The target was alpha-D-glucose 1-phosphate phosphatase YihX from Spirochaetota, possibly a single domain of the protein. The site was a mostly helical surface, with some strand and loop, where aromatic side chains lay among charged ones.

Target sequence: MYKAVVFDFGNVLCGLDRMAFARAAAPRSKLSARDLDAALWGGSLEREHETGRFDSRGFYRRVAALAGFEPSYSYEEFAGDYRRIILPNPDGEAGLITARDRGARCFVLSNTSFLHARMIFENEVLASIPELHILSYKVGLMKPDPRIWLKLLEYTGLDAGDCLYIDDVEAYCDAARGLGFGVFCYDRNTHFLSQILQDMLK

Starting minibinder, 71 residues: MSEKVRRLQELVDELSSKSSWDAVEAVLAQVEEELDDDDADDDDKEWLELFRLEVKAVAARLRRRRRRRRR

Computed backbone of the complex, before any changes:
Amino acid sequence: MYKAVVFDFGNVLCGLDRMAFARAAAPRSKLSARDLDAALWGGSLEREHETGRFDSRGFYRRVAALAGFEPSYSYEEFAGDYRRIILPNPDGEAGLITARDRGARCFVLSNTSFLHARMIFENEVLASIPELHILSYKVGLMKPDPRIWLKLLEYTGLDAGDCLYIDDVEAYCDAARGLGFGVFCYDRNTHFLSQILQDMLK
Amino acid sequence: MSEKVRRLQELVDELSSKSSWDAVEAVLAQVEEELDDDDADDDDKEWLELFRLEVKAVAARLRRRRRRRRR
């Protein structure tokens, strides 16, 4: 039925703990961990970073100014702490392997930044099983903008109806469904992705 | 990112599962050469490390296709 499976990265192929960064960085700053976390997400800083308006050193400089980082908190330490947000999700990796083993073409489509995208490629399963990774910082488009899904269809020549889209964010699932994708709204705390994909890829 | 490294990004981004083994190895060699350049700054090296991982991912896909064809 489905010829392809398109995976989100965050909370699908990996887990996320945004407070891990905030807890590490806040002692090096003038903000509490709570206030630092609140300043980083949901606004223009996140959007501009994850659409590539500036690079990771530009992100560091902006967060440094906003949070009042002490001079000794280097970009290298910041980058290392920013990586702490990404956690392994063995269930997501098993799902990706299952989709490949069922003969589906596999892809990643993610709102992400350079520092976190690098972690995809450091993981051989996440790097090599997908044929193509559509990454927001590279294409300058973010979910739920429909153009990011359309970019995937353009590059691959696939019809939306031949693709199963897997994401944990309901709004992004709704956007993909509106474009004609099959959709599964995944929750890594309650679902077993390899079993779900075994059932859906027959 | 320097202009030389931007050009390598374009070469890496053009690689696919349809690329020849020789093309993939040529791009990897160029990335490795730039990584070995003591004059490359830290920003360029950070990008080049990602490019190396991306090229190795393409190579891994090609190795899987070769195994399937041999069987």
């Amino acid at each position: 039925m489905y010829k392809a499976v398109v995976f989100d990265f965050g909370n699908v192929l990996c887990g996320l703990d945004r407070m891990a960064f905030a807890r590490a960085a806040a002692p090096r700053s003038k903000l509490s961990a709570r206030d630092l976390d609140a300043a980083l997400w949901g606004g223009s800083l996140e959007r501009e970073h994850e659409t590539g308006r500036f690079d990771s050193r530009g992100f560091y400089r902006r967060v440094a100014a906003l949070a009042g980082f002490e001079p000794s908190y280097s970009y290298e330490e910041f980058a290392g702490d920013y990586r702490r947000i990404i956690l392994p999700n063995p269930d997501g990796e098993a799902g990706l392997i299952t989709a490949r083993d069922r003969g589906a073409r596999c892809f990643v489509l993610s709102n992400t930044s350079f520092l976190h995208a690098r972690m995809i490629f450091e993981n051989e399963v996440l790097a090599s099983i997908p044929e193509l990774h559509i990454l927001s910082y590279k294409v300058g488009l973010m979910k739920p903008d429909p153009r990011i899904w359309l970019k995937l269809l353009e590059y691959t020549g696939l019809d939306a109806g031949d693709c199963l889209y897997i994401d944990d964010v309901e709004a992004y699932c709704d956007a993909a469904r509106g474009l004609g994708f099959g959709v599964f709204c995944y929750d890594r705390n309650t679902h077993f992705l390899s079993q779900i994909l075994q059932d859906m890829l027959k | 990112m320097s202009e030389k490294v931007r050009r390598l990004q374009e070469l890496v981004d053009e690689l696919s599962s349809k690329s020849s083994w020789d093309a993939v190895e040529a791009v990897l060699a160029q990335v490795e050469e730039e990584l070995d350049d003591d004059d490359a700054d830290d920003d360029d090296k950070e990008w080049l490390e990602l490019f190396r991982l991306e090229v190795k991912a393409v190579a891994a896909r090609l190795r899987r296709r070769r195994r399937r064809r041999r069987r």

Nothing here was made or assayed; all structures and binding effects are predictions. Below, a letter with a number, such as F114, is always a target residue, while "position" always refers to the binder.

The starting design, the first parent sequence, met the target mainly through helix 3. Positions 46, 47, 50, 53 and 54 covered F114 and F121, while position 13 reached K138 from helix 1.

Candidate 1 changed D to A at position 43, E to Q at 46 and A to F at 60, and was predicted to weaken binding greatly. No reliable complex emerged. The parent's aspartate had formed a salt bridge with R57 and its glutamate a hydrogen bond with Y75, so removing both charges may have been costly.

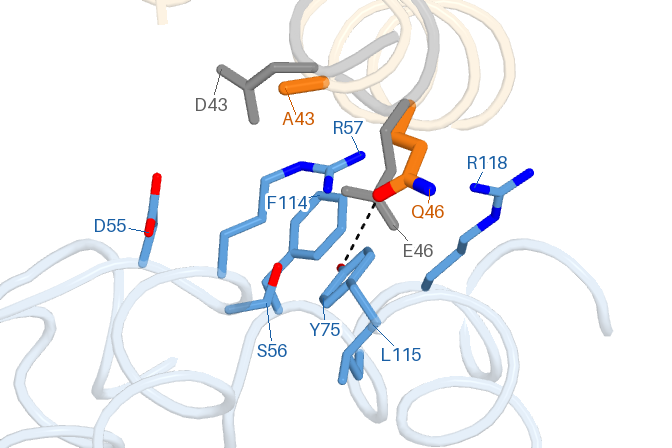
E to Q at position 46 and D to A at 43 near R57, Y75 and F114, with old side chains gray, new ones orange and target residues blue. In every panel, a dashed line is a polar contact in that particular model; the description keeps to bonds found in a majority of the models.

Candidate 2 combined L to F at position 53, A to G at 60, R to K at 61 and R to E at 64. The modelled interaction got weaker. Phenylalanine and lysine kept their predecessors' contacts, and glutamate replaced a repulsion from R100 with a salt bridge, but lost hydrogen bonds to S128. That loss, or helix-loosening glycine, may have outweighed the gain.

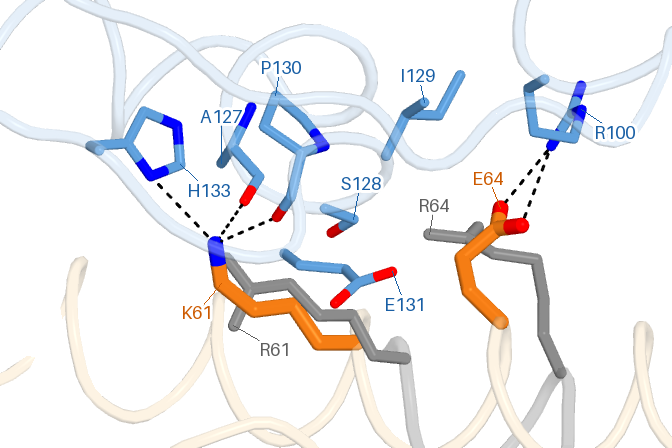
R to K at position 61 and R to E at 64, with R100, S128 and H133.

Candidate 3, with L to V at position 50, E to D at 54 and R to Q at 61, was far less likely to bind, by the model. Its placement was uncertain. The shorter side chains may have fallen short of F121, K138 and the backbone of A127 and P130.

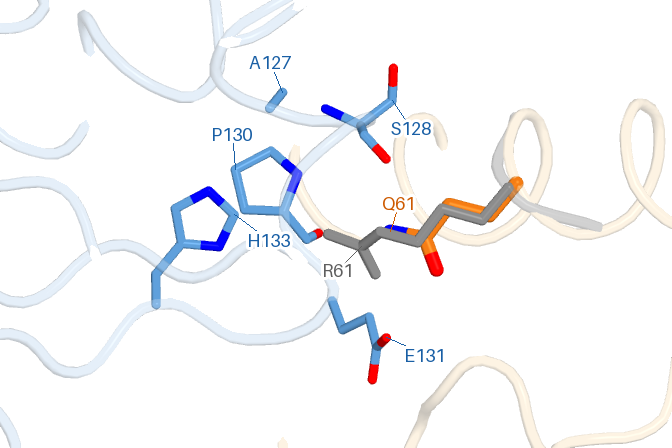
R to Q at position 61, overlaid on the parent's pose near A127 and P130.

Candidate 4 changed D to E at position 13, E to N at 46 and L to M at 53. This was predicted to be strongly deleterious, and gave no dependable pose. Asparagine, shorter and uncharged, perhaps could not replace glutamate against Y75 and F114.

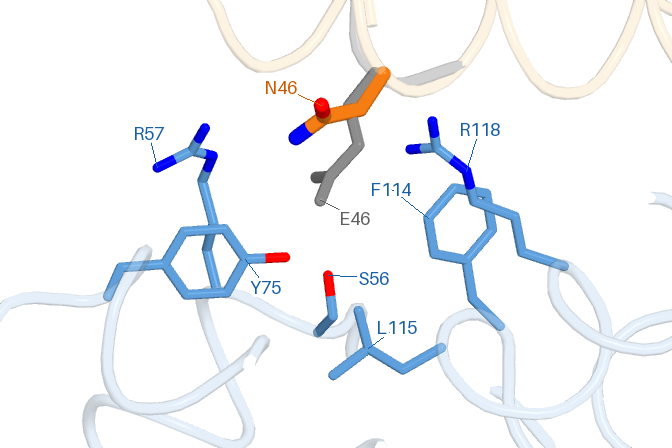
E to N at position 46, overlaid on the parent's pose beside Y75 and F114.

Candidate 5 carried S to E at position 16, A to S at 26, A to G at 57 and R to A at 69, and was predicted to diminish binding. The glutamate gained contact with L132 and hydrogen bonds to H133, but glycine gave up alanine's snug fit against A127. Positions 26 and 69 stayed clear of the target.

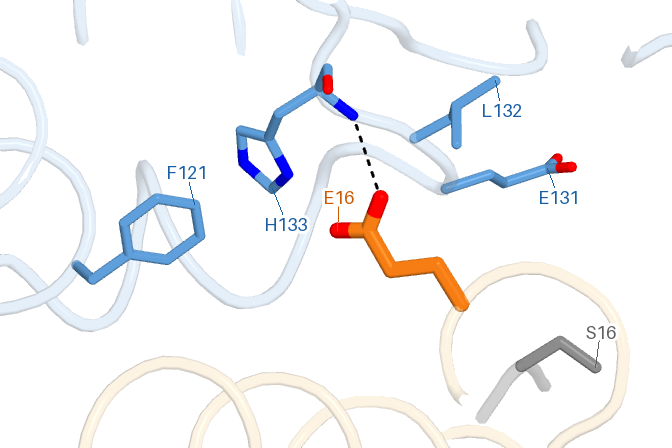
S to E at position 16, beside L132 and H133.

Candidate 6 changed L to E at position 53, A to L at 57 and R to F at 61. The modelled interaction got much weaker, with no trustworthy arrangement. Possible causes were a charge against F121 and E122, crowding at A127, and the loss of arginine's hydrogen bonds.

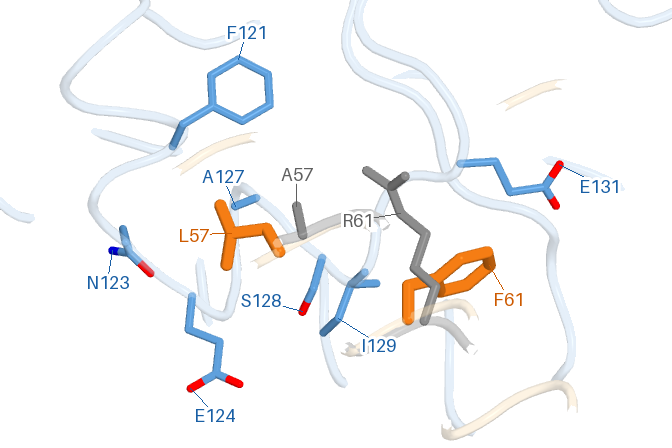
R to F at position 61 and A to L at 57, overlaid on the parent's pose near A127 and E131.

Candidate 7 brought D to N at position 13, L to F at 50, R to L at 63 and R to K at 64, and was predicted to weaken binding sharply. Phenylalanine kept leucine's partners and added A117. However, asparagine lost the K138 salt bridge, and lysine lost the S128 contacts while still facing positively charged R100.

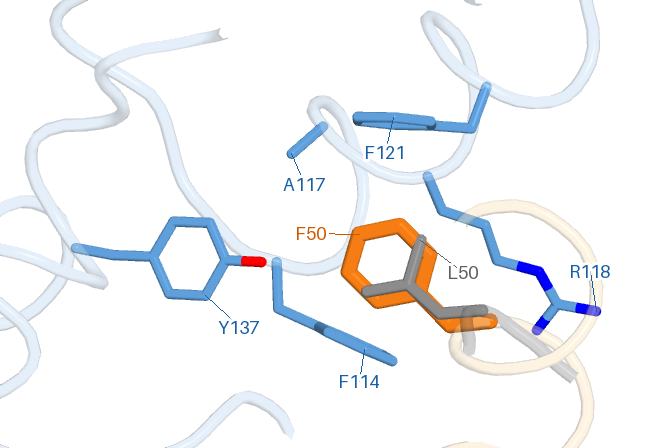
L to F at position 50, among F114, A117, R118 and F121.

Candidate 8, with D to V at position 42, W to L at 47 and A to D at 57, was much less likely to bind, by the model. It found no convincing pose. Valine removed a negative charge near E76, but leucine took a ring away from F114, and aspartate probably suited the tight space at A127 poorly.

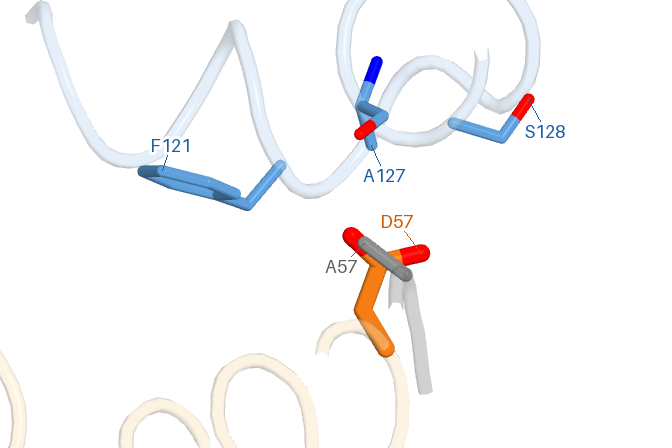
A to D at position 57, near F121, A127 and S128.

Candidate 9 changed E to Q at position 49, L to M at 53 and R to Y at 64. The set was predicted to be roughly neutral, and the parent stayed. Glutamine held R118 by a hydrogen bond instead of a salt bridge, methionine still covered F121 and E122, and tyrosine left S128 to lie against R100.

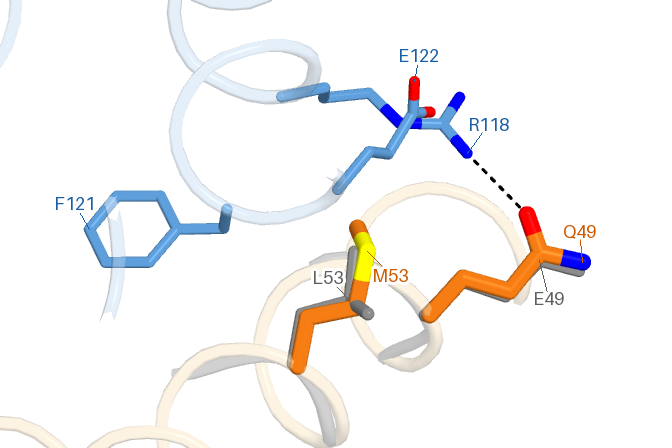
L to M at position 53 and E to Q at 49, with R118, F121 and E122.

Candidate 10 combined S to E at position 16, S to T at 17, V to A at 55 and A to I at 60. It was predicted to strengthen binding and became the parent sequence. Where the serines had made no lasting contact, glutamate engaged L132 and H133 and threonine met Y155. Isoleucine extended to E124 and S128, while position 55 touched nothing. The wider interface probably helped, although candidate 5 showed that this glutamate did not guarantee a gain.

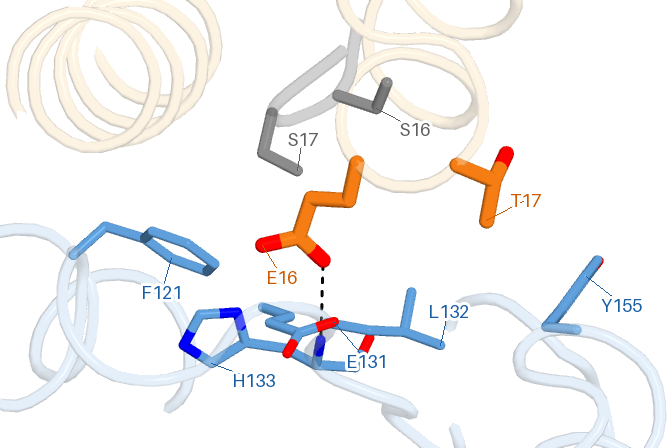
S to E at position 16 and S to T at 17, with L132, H133 and Y155.

Candidate 11 changed E to Q at position 16, T to S at 17 and I to K at 60, and the modelled interaction got weaker. Glutamine only grazed H133, and serine, lacking threonine's methyl group, let go of Y155. Lysine's new salt bridge with E124 apparently did not compensate.

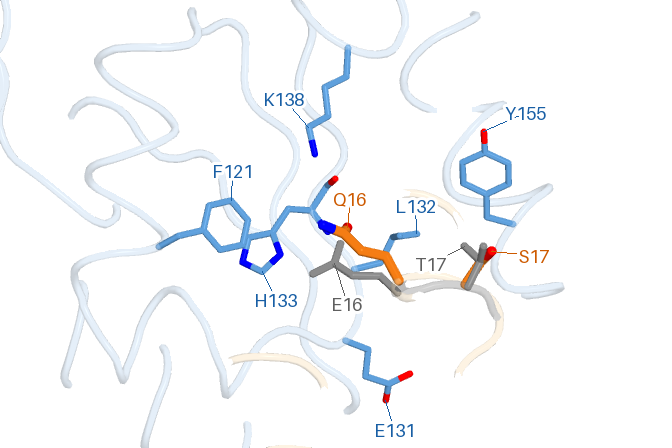
E to Q at position 16 and T to S at 17, near H133 and Y155.

Candidate 12 carried T to S at position 17, D to P at 43, E to S at 46 and E to D at 49. These were predicted to diminish binding greatly. Aspartate preserved the R118 salt bridge, but the Y155 contact, the R57 salt bridge and the Y75 hydrogen bond all disappeared.

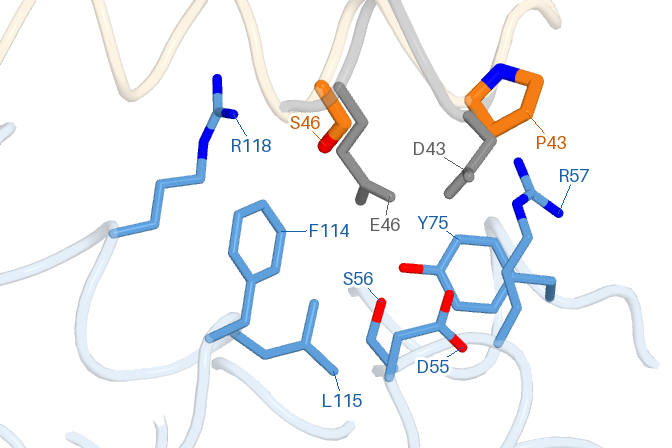
E to S at position 46 and D to P at 43, with R57, Y75 and R118.

Candidate 13 changed E to R at position 16, E to R at 54 and R to D at 61, and was far less likely to bind, by the model. No pose was credible. The reversals would have set arginine against K138 and aspartate against E131, both repulsive pairings.

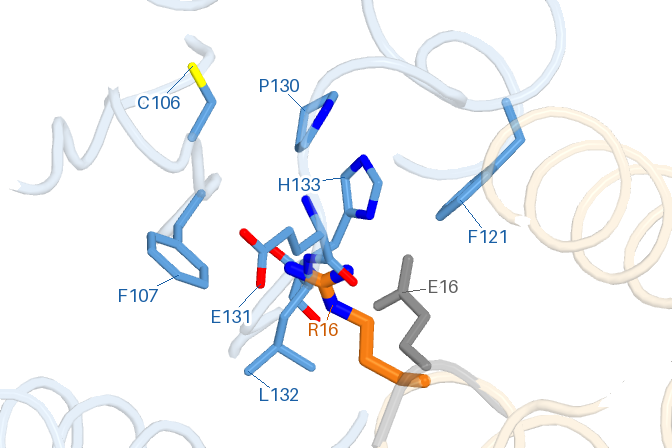
E to R at position 16, overlaid on the parent's pose near L132 and H133.

Candidate 14 brought L to I at position 50, E to P at 54, R to A at 61 and R to Q at 64. It was predicted to be highly deleterious and could not be placed reliably. Proline removed the acid that paired with K138 and may have kinked helix 3, while alanine lacked arginine's reach to P130 and E131.

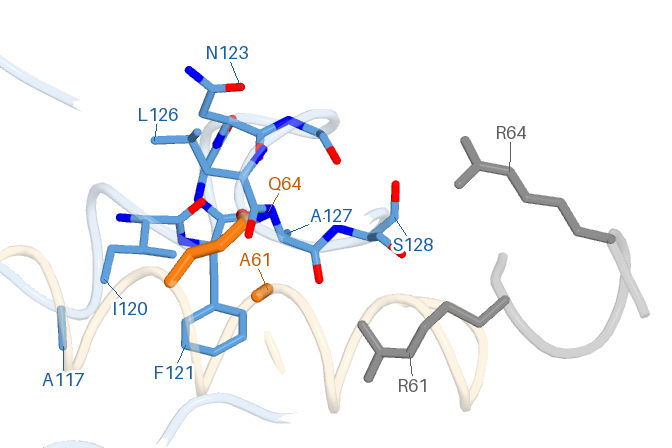
R to A at position 61 and R to Q at 64, overlaid on the parent's pose near A127 and S128.

Candidate 15 changed D to A at position 13, E to D at 16 and I to P at 60. The modelled interaction got far weaker. Helix 1 lost its hold on K138, H133 and Y155, suggesting that position 16 needed length as well as charge. Proline retained S128 but not E124.

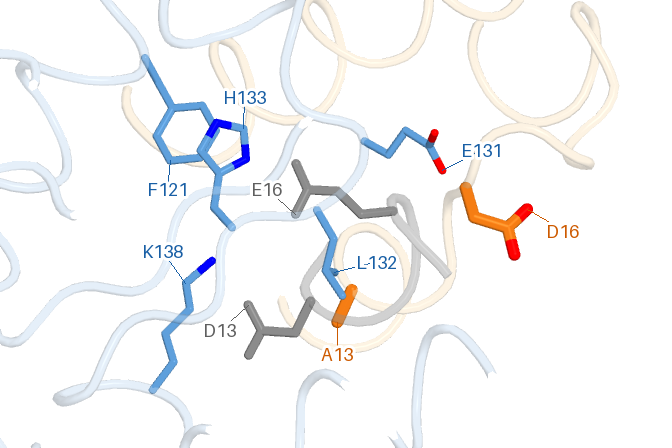
E to D at position 16 and D to A at 13, with H133 and K138.

Candidate 16, with E to Y at position 49, L to F at 50, A to D at 57 and I to T at 60, was predicted to weaken binding severely. Its binding mode was unresolved. Two new rings may have crowded R118, and aspartate again replaced the small nonpolar residue facing A127.

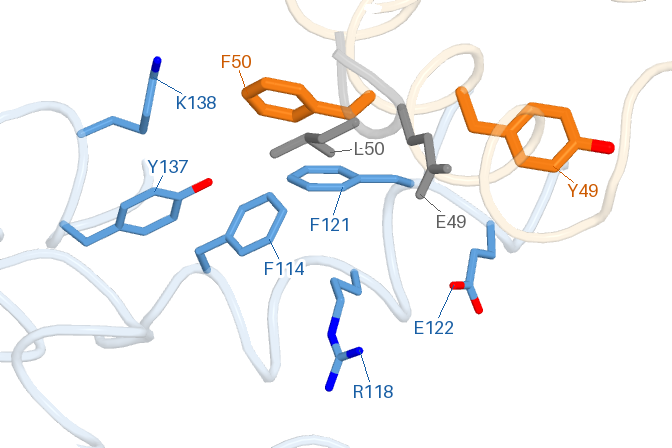
L to F at position 50 and E to Y at 49, near F114, R118 and F121.

Candidate 17 changed W to H at position 47 and R to E at both 65 and 68. It was predicted to boost binding and became the parent sequence. Histidine kept tryptophan's contact with F114 but not Y137, neither glutamate touched the target steadily, and position 61 lost its backbone hydrogen bonds. The contacts did not explain the gain; reduced positive charge in the arginine-rich tail was one possibility.

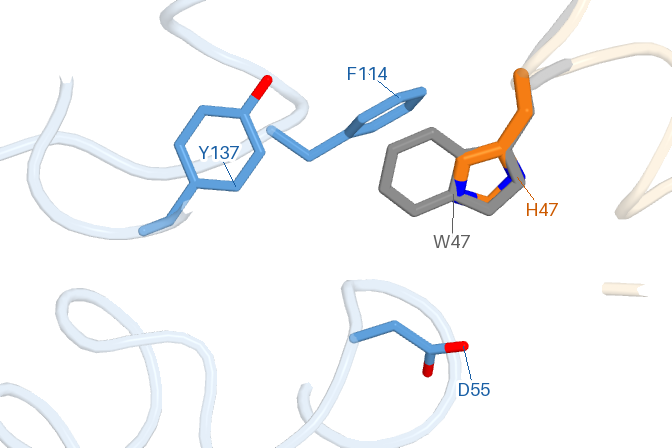
W to H at position 47, with F114 and Y137.

Candidate 18 carried E to A at position 3, L to I at 15, E to K at 16 and A to G at 57, and was less likely to bind, by the model. Positions 3 and 15 lay off the interface. Lysine abandoned L132 and H133 and sat near like-charged K138, glycine again only brushed A127, and position 17 lost Y155.

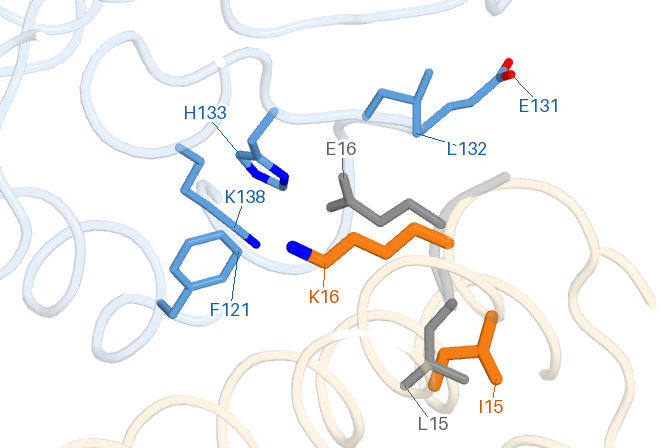
E to K at position 16 and L to I at 15, near H133 and K138.

The best design was candidate 17, which also carried the changes of candidate 10. It had a confidently modelled interface and was predicted to bind far better than the start.

Its sequence: MSEKVRRLQELVDELETKSSWDAVEAVLAQVEEELDDDDADDDDKEHLELFRLEAKAVAIRLRRERRERRR

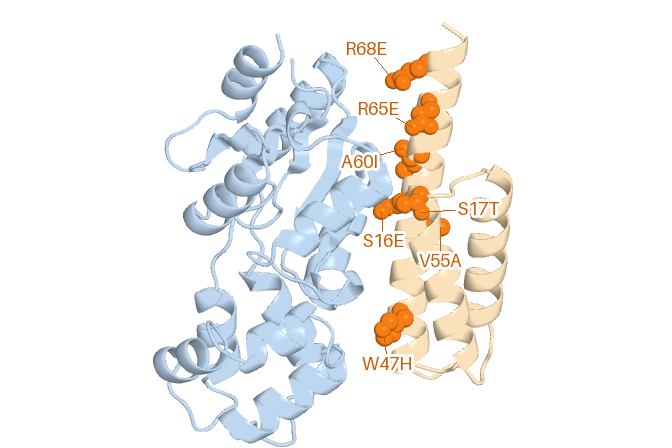
The final complex, target pale blue and binder pale orange, with side chains that differ from the start as orange spheres.

Since changes always came in groups, the preferences at single positions remain inferences. The predictions favored a nonpolar center on helix 3: leucine at position 50 against F114 and F121, leucine or methionine at 53, alanine at 57 against A127, and isoleucine at 60 against E124 and S128. A ring at 47, for which histidine sufficed, covered F114.

Around that center, they favored acids at 13 and 54 for K138, and at 43 and 46 for R57 and Y75. Glutamate at 16 and threonine at 17 extended the interface to H133 and Y155, and arginine at 61 lay against E131. Positions 49 and 64 appeared more forgiving. The predictions argued against shortening or neutralizing the acids at 16, 46 and 54, putting positive charge near K138, replacing alanine at 57, and introducing glycine or proline into helix 3.